# A nanobody against a Shewanella DUF4440 domain-containing protein

The nanobody covers a mostly helical surface near the N-terminus of its target, a DUF4440 domain-containing protein from Shewanella. Aliphatic side chains lie among acidic and other polar ones on this surface. All structures and binding outcomes described here come from computation, and none has been measured.

Target sequence: MRQTIIELELALLSPEVRCDANVLDELIHADFLEVGATGMSFGKPEVLARLPKEKPPAFKISDMQYRLLSENLAQLNYRACFKPVNEVDKRYSLRTSLWKCDGGRWQMIYHQGTPCAPFF

Starting nanobody (VHH, 120 residues): QVQLVESGGALVQPGGSLRLSCAASGRTFSISAMRWYRQAPGKEREWVAYIFFAIGLALYEDSVKGRFTISRDDARNTVYLQMNSLKPEDTAVYYCAAGTFESLGPIKYWGQGTQVTVSS

Backbone model:
């Protein structure tokens, strides 16, 4: 279970998946909520419209923590670092994701990135 | 750590079929997905297909959809690329690549490559 949920998160971070709207639709729950670094909230329609058109950043993640909250609800917490296109400095954040299993299929229902100071 | 070895590259006629293999050895328990890339002479390396092990998700670049199939033999730590209806534009060195769920990004290991040539 742990490896399955981690692989789902890694799939959503991969450039090839992010550019495929059909795969994104399969991986993101209908009730998905994202809270962005600026404090704005986004649902599934906004994310499906945005991600395929973005230049995907190269994410570097560490300190992956997994919690199974119930038989159909899992939580990931991790550190993320990426360098935005045309910027000199890297951006650092702490990430939280919730994955929900409906009918045997796990989908991301929540994501939040909290900007933070650089880490080693 | 992890070593990847491609095999199965050959000279084939247009319309022919070929099956590539990518055998993984070493600390393979840390591998979460395998990808095939290809590089034609004078061109950049491009992704072709990939498979996530625990979730079984298989993805293909548009030009190979319906002709190529990626699959995995868990017992042998081997990923395959079945290539059907081959065209001259499929001529390239084919590389397998693997990422881990540990930090430092999605792709960490590359194979040496295997040559596929499609010509009459």
């Amino acid at each position: 279970m742990r490896q399955t949920i981690i692989e789902l998160e890694l799939a959503l971070l991969s450039p090839e998946v992010r550019c495929d709207a059909n795969v994104l639709d399969e991986l993101i729950h209908a009730d998905f909520l994202e809270v962005g670094a600026t404090g704005m909230s986004f649902g599934k329609p906004e994310v499906l419209a945005r991600l395929p058109k973005e230049k995907p950043p190269a994410f570097k993640i560490s300190d992956m923590q997994y919690r199974l909250l119930s038989e159909n609800l899992a939580q990931l917490n991790y550190r993320a670092c990426f360098k935005p296109v045309n910027e000199v400095d890297k951006r650092y954040s702490l990430r939280t994701s919730l994955w929900k299993c409906d009918g045997g299929r796990w989908q991301m229902i929540y994501h939040q990135g909290t900007p933070c100071a650089p880490f080693f | 750590q992890v070593q990847l070895v491609e095999s199965g590259g050959a000279l084939v006629q247009p319309g022919g079929s070929l099956r590539l293999s990518c055998a993984a050895s070493g600390r393979t328990f840390s591998i979460s997905a395998m990808r095939w890339y290809r590089q034609a002479p004078g061109k950049e390396r491009e992704w072709v297909a990939y498979i996530f092990f625990a979730i079984g998700l298989a993805l293909y670049e548009d030009s190979v959809k319906g002709r190529f199939t990626i699959s995995r033999d868990d017992a042998r730590n081997t990923v395959y690329l079945q290539m059907n209806s081959l065209k001259p534009e499929d001529t390239a060195v084919y590389y397998c690549a693997a990422g881990t769920f540990e930090s430092l990004g999605p792709i960490k290991y590359w194979g040496q490559g295997t040559q596929v040539t499609v010509s009459s």

Residues are numbered sequentially along each chain, not by an antibody scheme. Every mutation is in the binder, and each design is made from, and compared with, the best design so far.

## CDR2 and CDR3 on the helical face

F52->K in CDR2, together with L104->Q in CDR3, is expected to give a weaker binder. In the starting design, F52 rests on target L10 and A11, while L104 only grazes target I61. The variant cannot be placed reliably on the target, so its contacts are unknown. Lost hydrophobic packing is a plausible cause, but neither mutation is isolated.

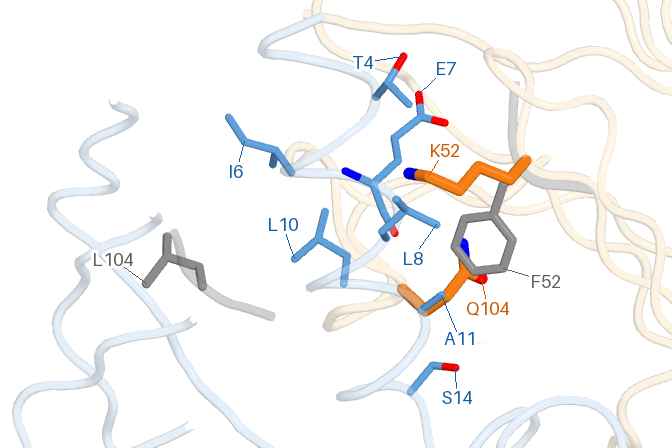
F52->K and L104->Q, laid onto the earlier design's pose near target E7, L10 and A11, with old side chains gray, new ones orange and target residues blue. Here and below, any dashes link polar atoms that lie close in one sampled model; the text follows the consensus of the predictions, so the two can differ.

With L59->F in CDR2, the design is expected to be a weaker binder. The leucine lies against target V17, and no dependable pose emerges with phenylalanine. The rigid ring may fit poorly in a space that suits leucine.

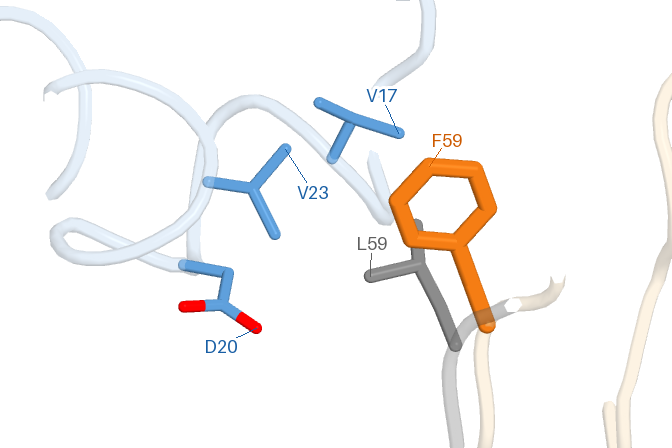
L59->F beside target V17, D20 and V23.

F101->L in CDR3 is expected to make a stronger binder, and it is carried forward. Both side chains contact target Q3 and I6, but binder L104 now also settles against target I61. The smaller leucine may let the loop sit more closely while still covering the same patch.

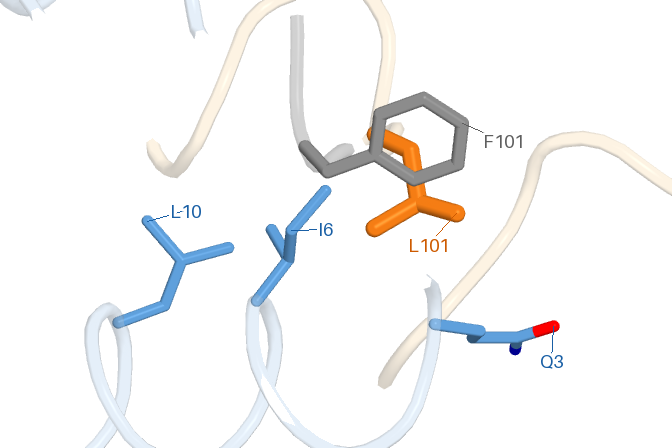
F101->L beside target Q3, I6 and L10.

A54->L in CDR2 yields what is expected to be a stronger binder, and it joins the best design so far. Alanine touches target Q3 and makes a backbone hydrogen bond to target E7. Leucine keeps both and extends its packing to target T4 and E7. It probably helps by covering the carbon-bearing parts of these polar side chains.

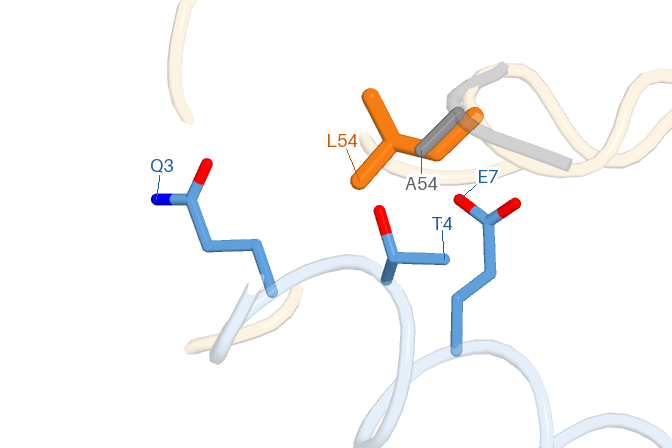
A54->L with target Q3, T4 and E7.

## Aromatic and aliphatic side chains around target E7

The design combining F52->W and L104->Y is expected to be a much weaker binder. In the best design so far, F52 contacts target E7, A11 and V17, and tryptophan loses V17. Y104 keeps the leucine's contacts with target I61 and S62 and adds I6, L10 and M64. Elsewhere, binder R35 loses its salt bridge to target E16, and binder L59 shifts from target D20 to E16. The larger rings may unsettle the interface despite the added contacts, though their effects cannot be separated.

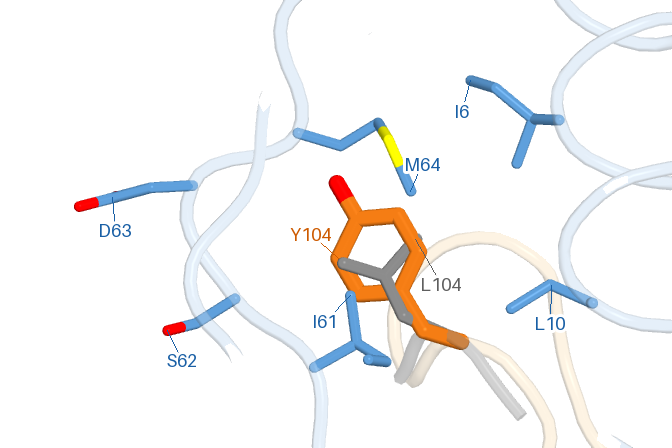
L104->Y among target I6, L10, I61, S62 and M64.

A much weaker binder is also expected from F53->N in CDR2. Phenylalanine only brushes target E7, whereas asparagine makes a backbone hydrogen bond to it, so the contacts do not explain the loss. The ring may instead support the shape of the loop.

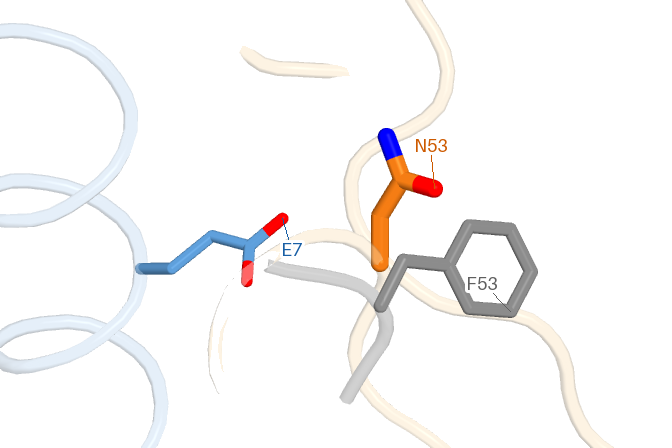
F53->N next to target E7.

After L54->I, the design is expected to be about as strong a binder as before, and leucine stays. Isoleucine makes the same contacts with target Q3, T4 and E7, including the backbone hydrogen bond, while binder I55 gains packing against E7. Either isomer appears able to cover this patch.

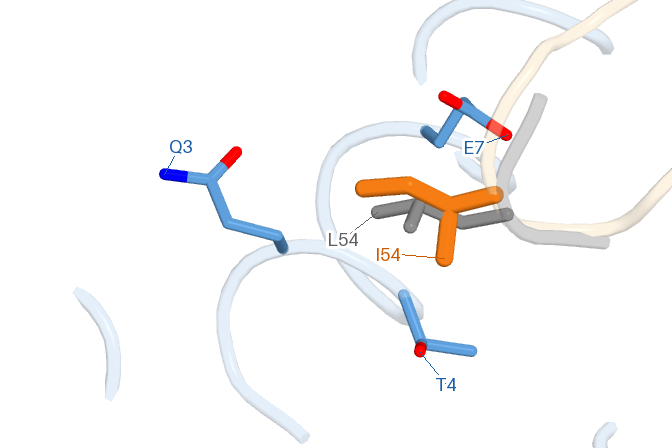
L54->I with target Q3, T4 and E7.

F52->Y is expected to produce a much weaker binder. Tyrosine stays on target E7 and A11 and forms a hydrogen bond to S14, but loses V17. The salt bridge from binder R35 to target E16 also disappears, as does the contact of binder L59 with target D20. Accommodating the hydroxyl may cost more than its hydrogen bond returns.

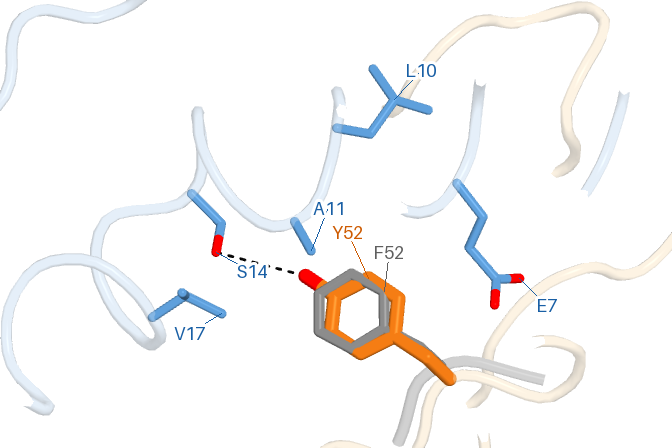
F52->Y among target E7, A11, S14 and V17.

## CDR3 and CDR1 near target L13 and E16

Together, G105->L and I107->F in CDR3 are expected to give a stronger binder, and both are kept. Glycine scarcely reaches target L10, whereas leucine lies against target L13. Binder position 107 has no lasting target contact with either side chain. Binder L101 also gains target E7 and L10, and binder I55 gains packing on E7. Added hydrophobic coverage is a plausible explanation, but neither mutation can be credited alone.

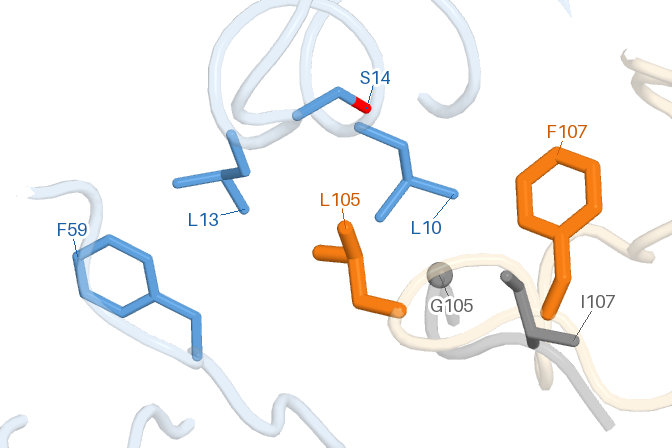
G105->L and I107->F with target L10, L13, S14 and F59.

With R35->K in CDR1, the design is expected to be a stronger binder and becomes the best design so far. Both residues form a salt bridge with target E16, so the contacts leave the gain unexplained. Lysine's more compact charged group may be easier to fit beside the glutamate.

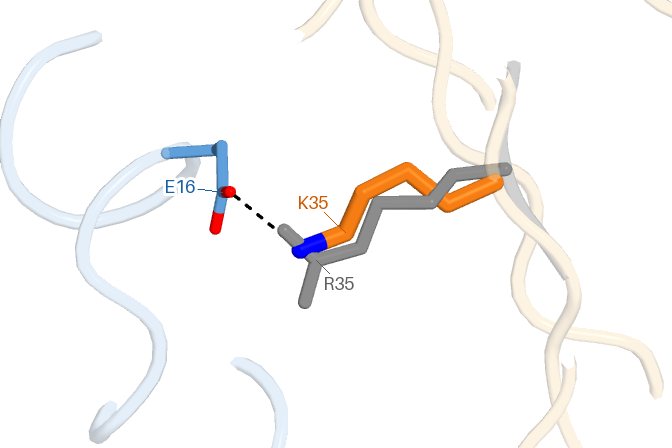
R35->K opposite target E16.

## CDR1 and CDR2 along the N-terminal helix

I55->Y in CDR2 is expected to make a much weaker binder. Isoleucine sits against target E7 and L8, with a backbone hydrogen bond to E7. Tyrosine retains that bond and the L8 contact, reaches target T4 and L27, and hydrogen-bonds to target E26, but no longer packs against E7. Its longer reach may come at the expense of a close fit to the helix.

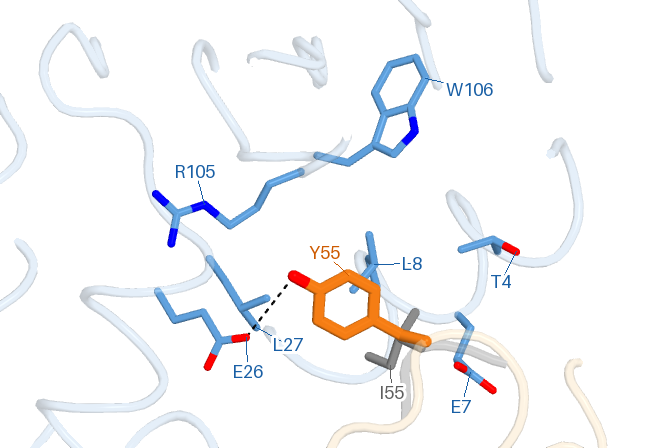
I55->Y among target T4, E7, L8, E26 and L27.

S32->N in CDR1 is expected to leave the binder neither stronger nor weaker, and it is not adopted. Serine makes only marginal contact with target E7, while asparagine hydrogen-bonds to it. The new bond may simply replace bonds that both groups would otherwise make with water.

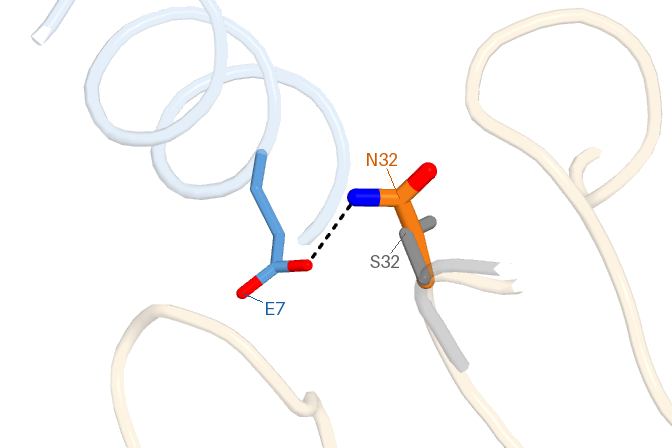
S32->N next to target E7.

Pairing S32->T with F52->T is expected to give a much weaker binder. T32 gains packing on target Q3 and E7, but T52 keeps only target E7, giving up A11 and V17. Despite new backbone hydrogen bonds nearby, binder L54 loses target T4, and binder L101 loses target E7 and L10. Removing the ring probably loosens the interface, although the mutation at 32 may contribute.

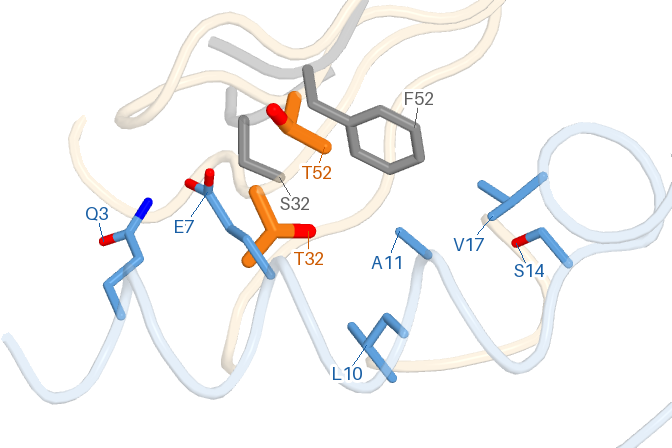
S32->T and F52->T with target Q3, E7, A11 and V17.

The design carrying F53->I and L54->Y is expected to be a weaker binder. I53 makes a backbone hydrogen bond to target E7, which phenylalanine hardly contacts. Y54 keeps the leucine's interactions with target Q3 and E7 but loses T4. Farther away, binder K65 loses its salt bridge to target D20, and binder L59 moves from target E16 to D20. Either mutation could be shifting how the loop sits.

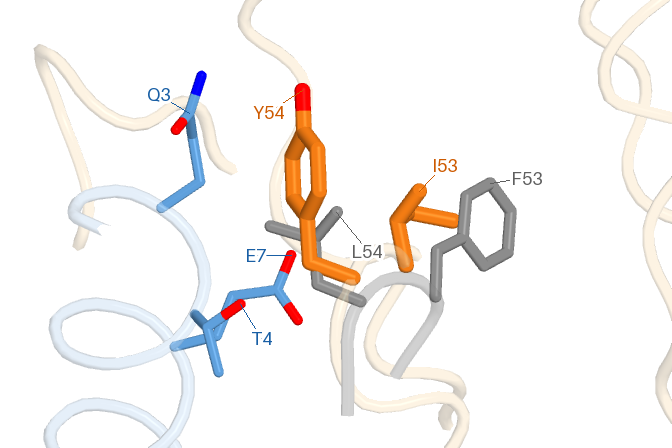
F53->I and L54->Y beside target Q3, T4 and E7.

From F52->V alone, a much weaker binder is expected. Like threonine, valine contacts target E7 but not A11 or V17. Binder L54 again loses target T4, and binder L101 loses target E7 and L10. Because valine is nonpolar, this suggests that position 52 needs reach as well as hydrophobicity.

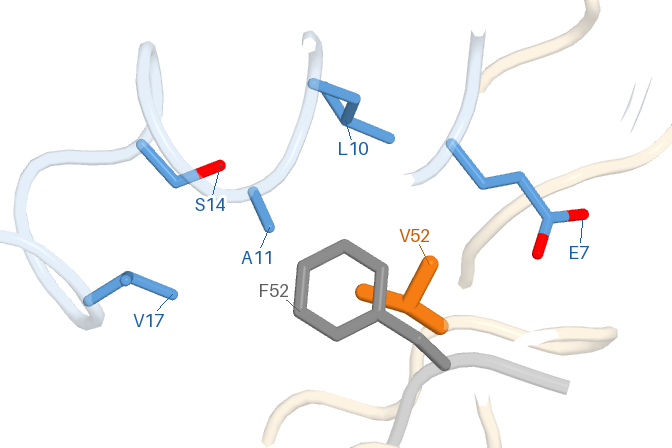
F52->V among target E7, L10, A11 and V17.

I55->T is expected to result in a weaker binder. Threonine preserves the contact with target L8 and the backbone hydrogen bond to target E7, but trades packing on E7 for a further hydrogen bond. Taken with the tyrosine result, this suggests that aliphatic packing is worth more here than an added polar interaction.

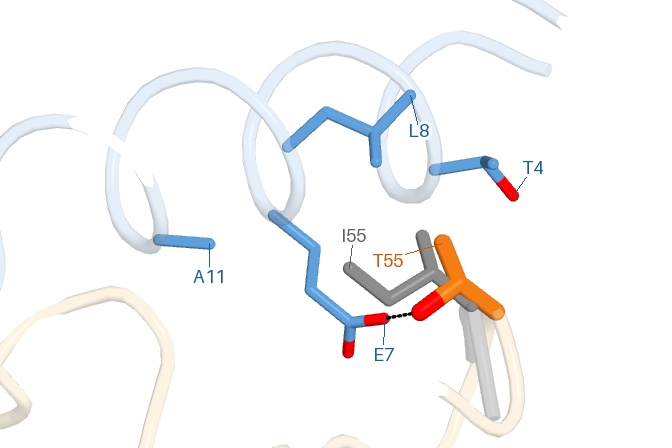
I55->T with target T4, E7, L8 and A11.

## The patch around target A11, S14 and V17

With S32->D and F52->Y, the design is expected to be a much weaker binder. Aspartate, like serine, only skims target E7, though it brings a like charge near that glutamate. Tyrosine again exchanges the contact with target V17 for a hydrogen bond to S14. Binder L59 loses target E16, and binder L101 loses target L10. The earlier tyrosine result suggests that charge repulsion is not needed to explain the loss.

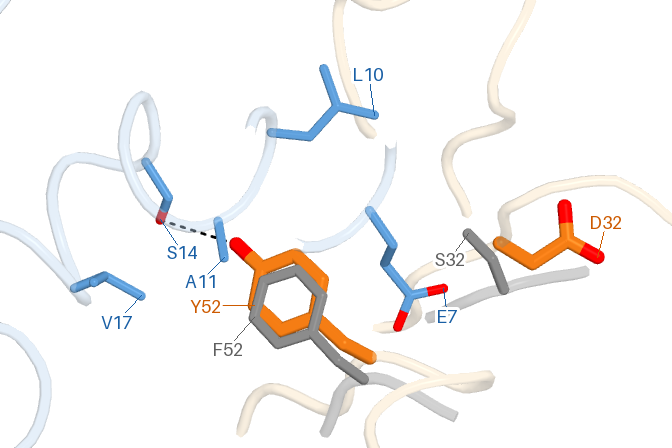
S32->D and F52->Y with target E7, A11, S14 and V17.

F52->Y on its own, now in a binder carrying K35, L105 and F107, is again expected to give a much weaker binder. This time the ring keeps target E7, A11 and V17 while bonding to S14, and binder S32 gains a hydrogen bond to target E7. Lost contacts therefore cannot be the general explanation for tyrosine. A cost of burying its hydroxyl would fit both backgrounds.

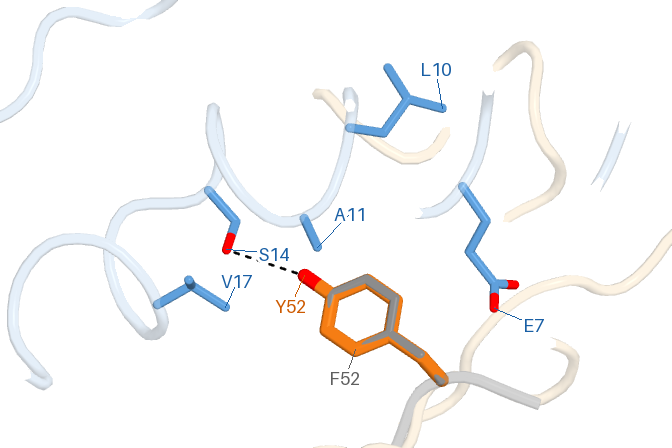
F52->Y beside target E7, L10, A11, S14 and V17.

Combining F52->Y with L104->F is expected to make a much weaker binder. Tyrosine keeps the original ring's contacts and bonds to target S14, while F104 rests on target L10 as leucine does. Binder K65 loses its salt bridge to target D20, and binder L101 loses target L10. The outcome resembles that of tyrosine alone, so the effect of F104 remains unclear.

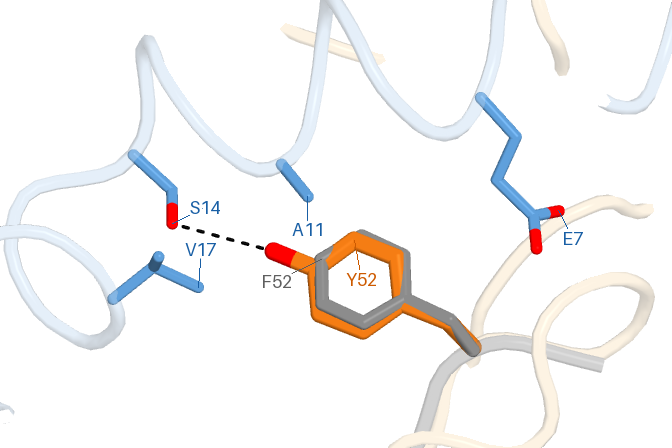
F52->Y with target E7, A11, S14 and V17.

## The whole interface

The best design overall carries R35->K, A54->L, F101->L, G105->L and I107->F. It is expected to be a much stronger binder than the starting design, and its interface is predicted with confidence.

Final sequence: QVQLVESGGALVQPGGSLRLSCAASGRTFSISAMKWYRQAPGKEREWVAYIFFLIGLALYEDSVKGRFTISRDDARNTVYLQMNSLKPEDTAVYYCAAGTLESLLPFKYWGQGTQVTVSS

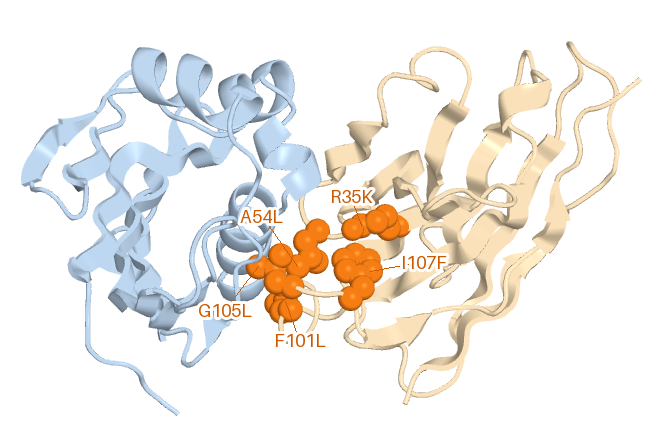
The final complex, with the target pale blue, the binder pale orange and side chains that differ from the start shown as orange spheres.

The predictions favor a binder that covers this helical surface with closely fitting nonpolar side chains. In CDR2, they favor phenylalanine at 52 across target E7, A11 and V17, leucine or isoleucine at 54 over target Q3, T4 and E7, and isoleucine at 55 against target E7 and L8. Binder positions 54 and 55 also hold target E7 through backbone hydrogen bonds. Phenylalanine is preferred at 53 despite little direct contact, and leucine at 59 beside target E16 and V17.

In CDR3, the predictions favor leucine at 101 over target Q3, I6, E7 and L10, and the pairing of L105, on target L13, with F107. Binder L104 adds to the cover of target L10, though it is never varied alone. Among the charged contacts, lysine is preferred to arginine at binder position 35 opposite target E16. Binder W47 and Y50 flank that glutamate and binder K65 pairs with target D20, but these positions are untested.

The changes predicted to be worth avoiding are a smaller side chain or an added hydroxyl at 52, asparagine at 53, tyrosine or threonine at 55, and phenylalanine at 59 or 101. Across these designs, well-fitted hydrophobic packing is favored over extra hydrogen bonds.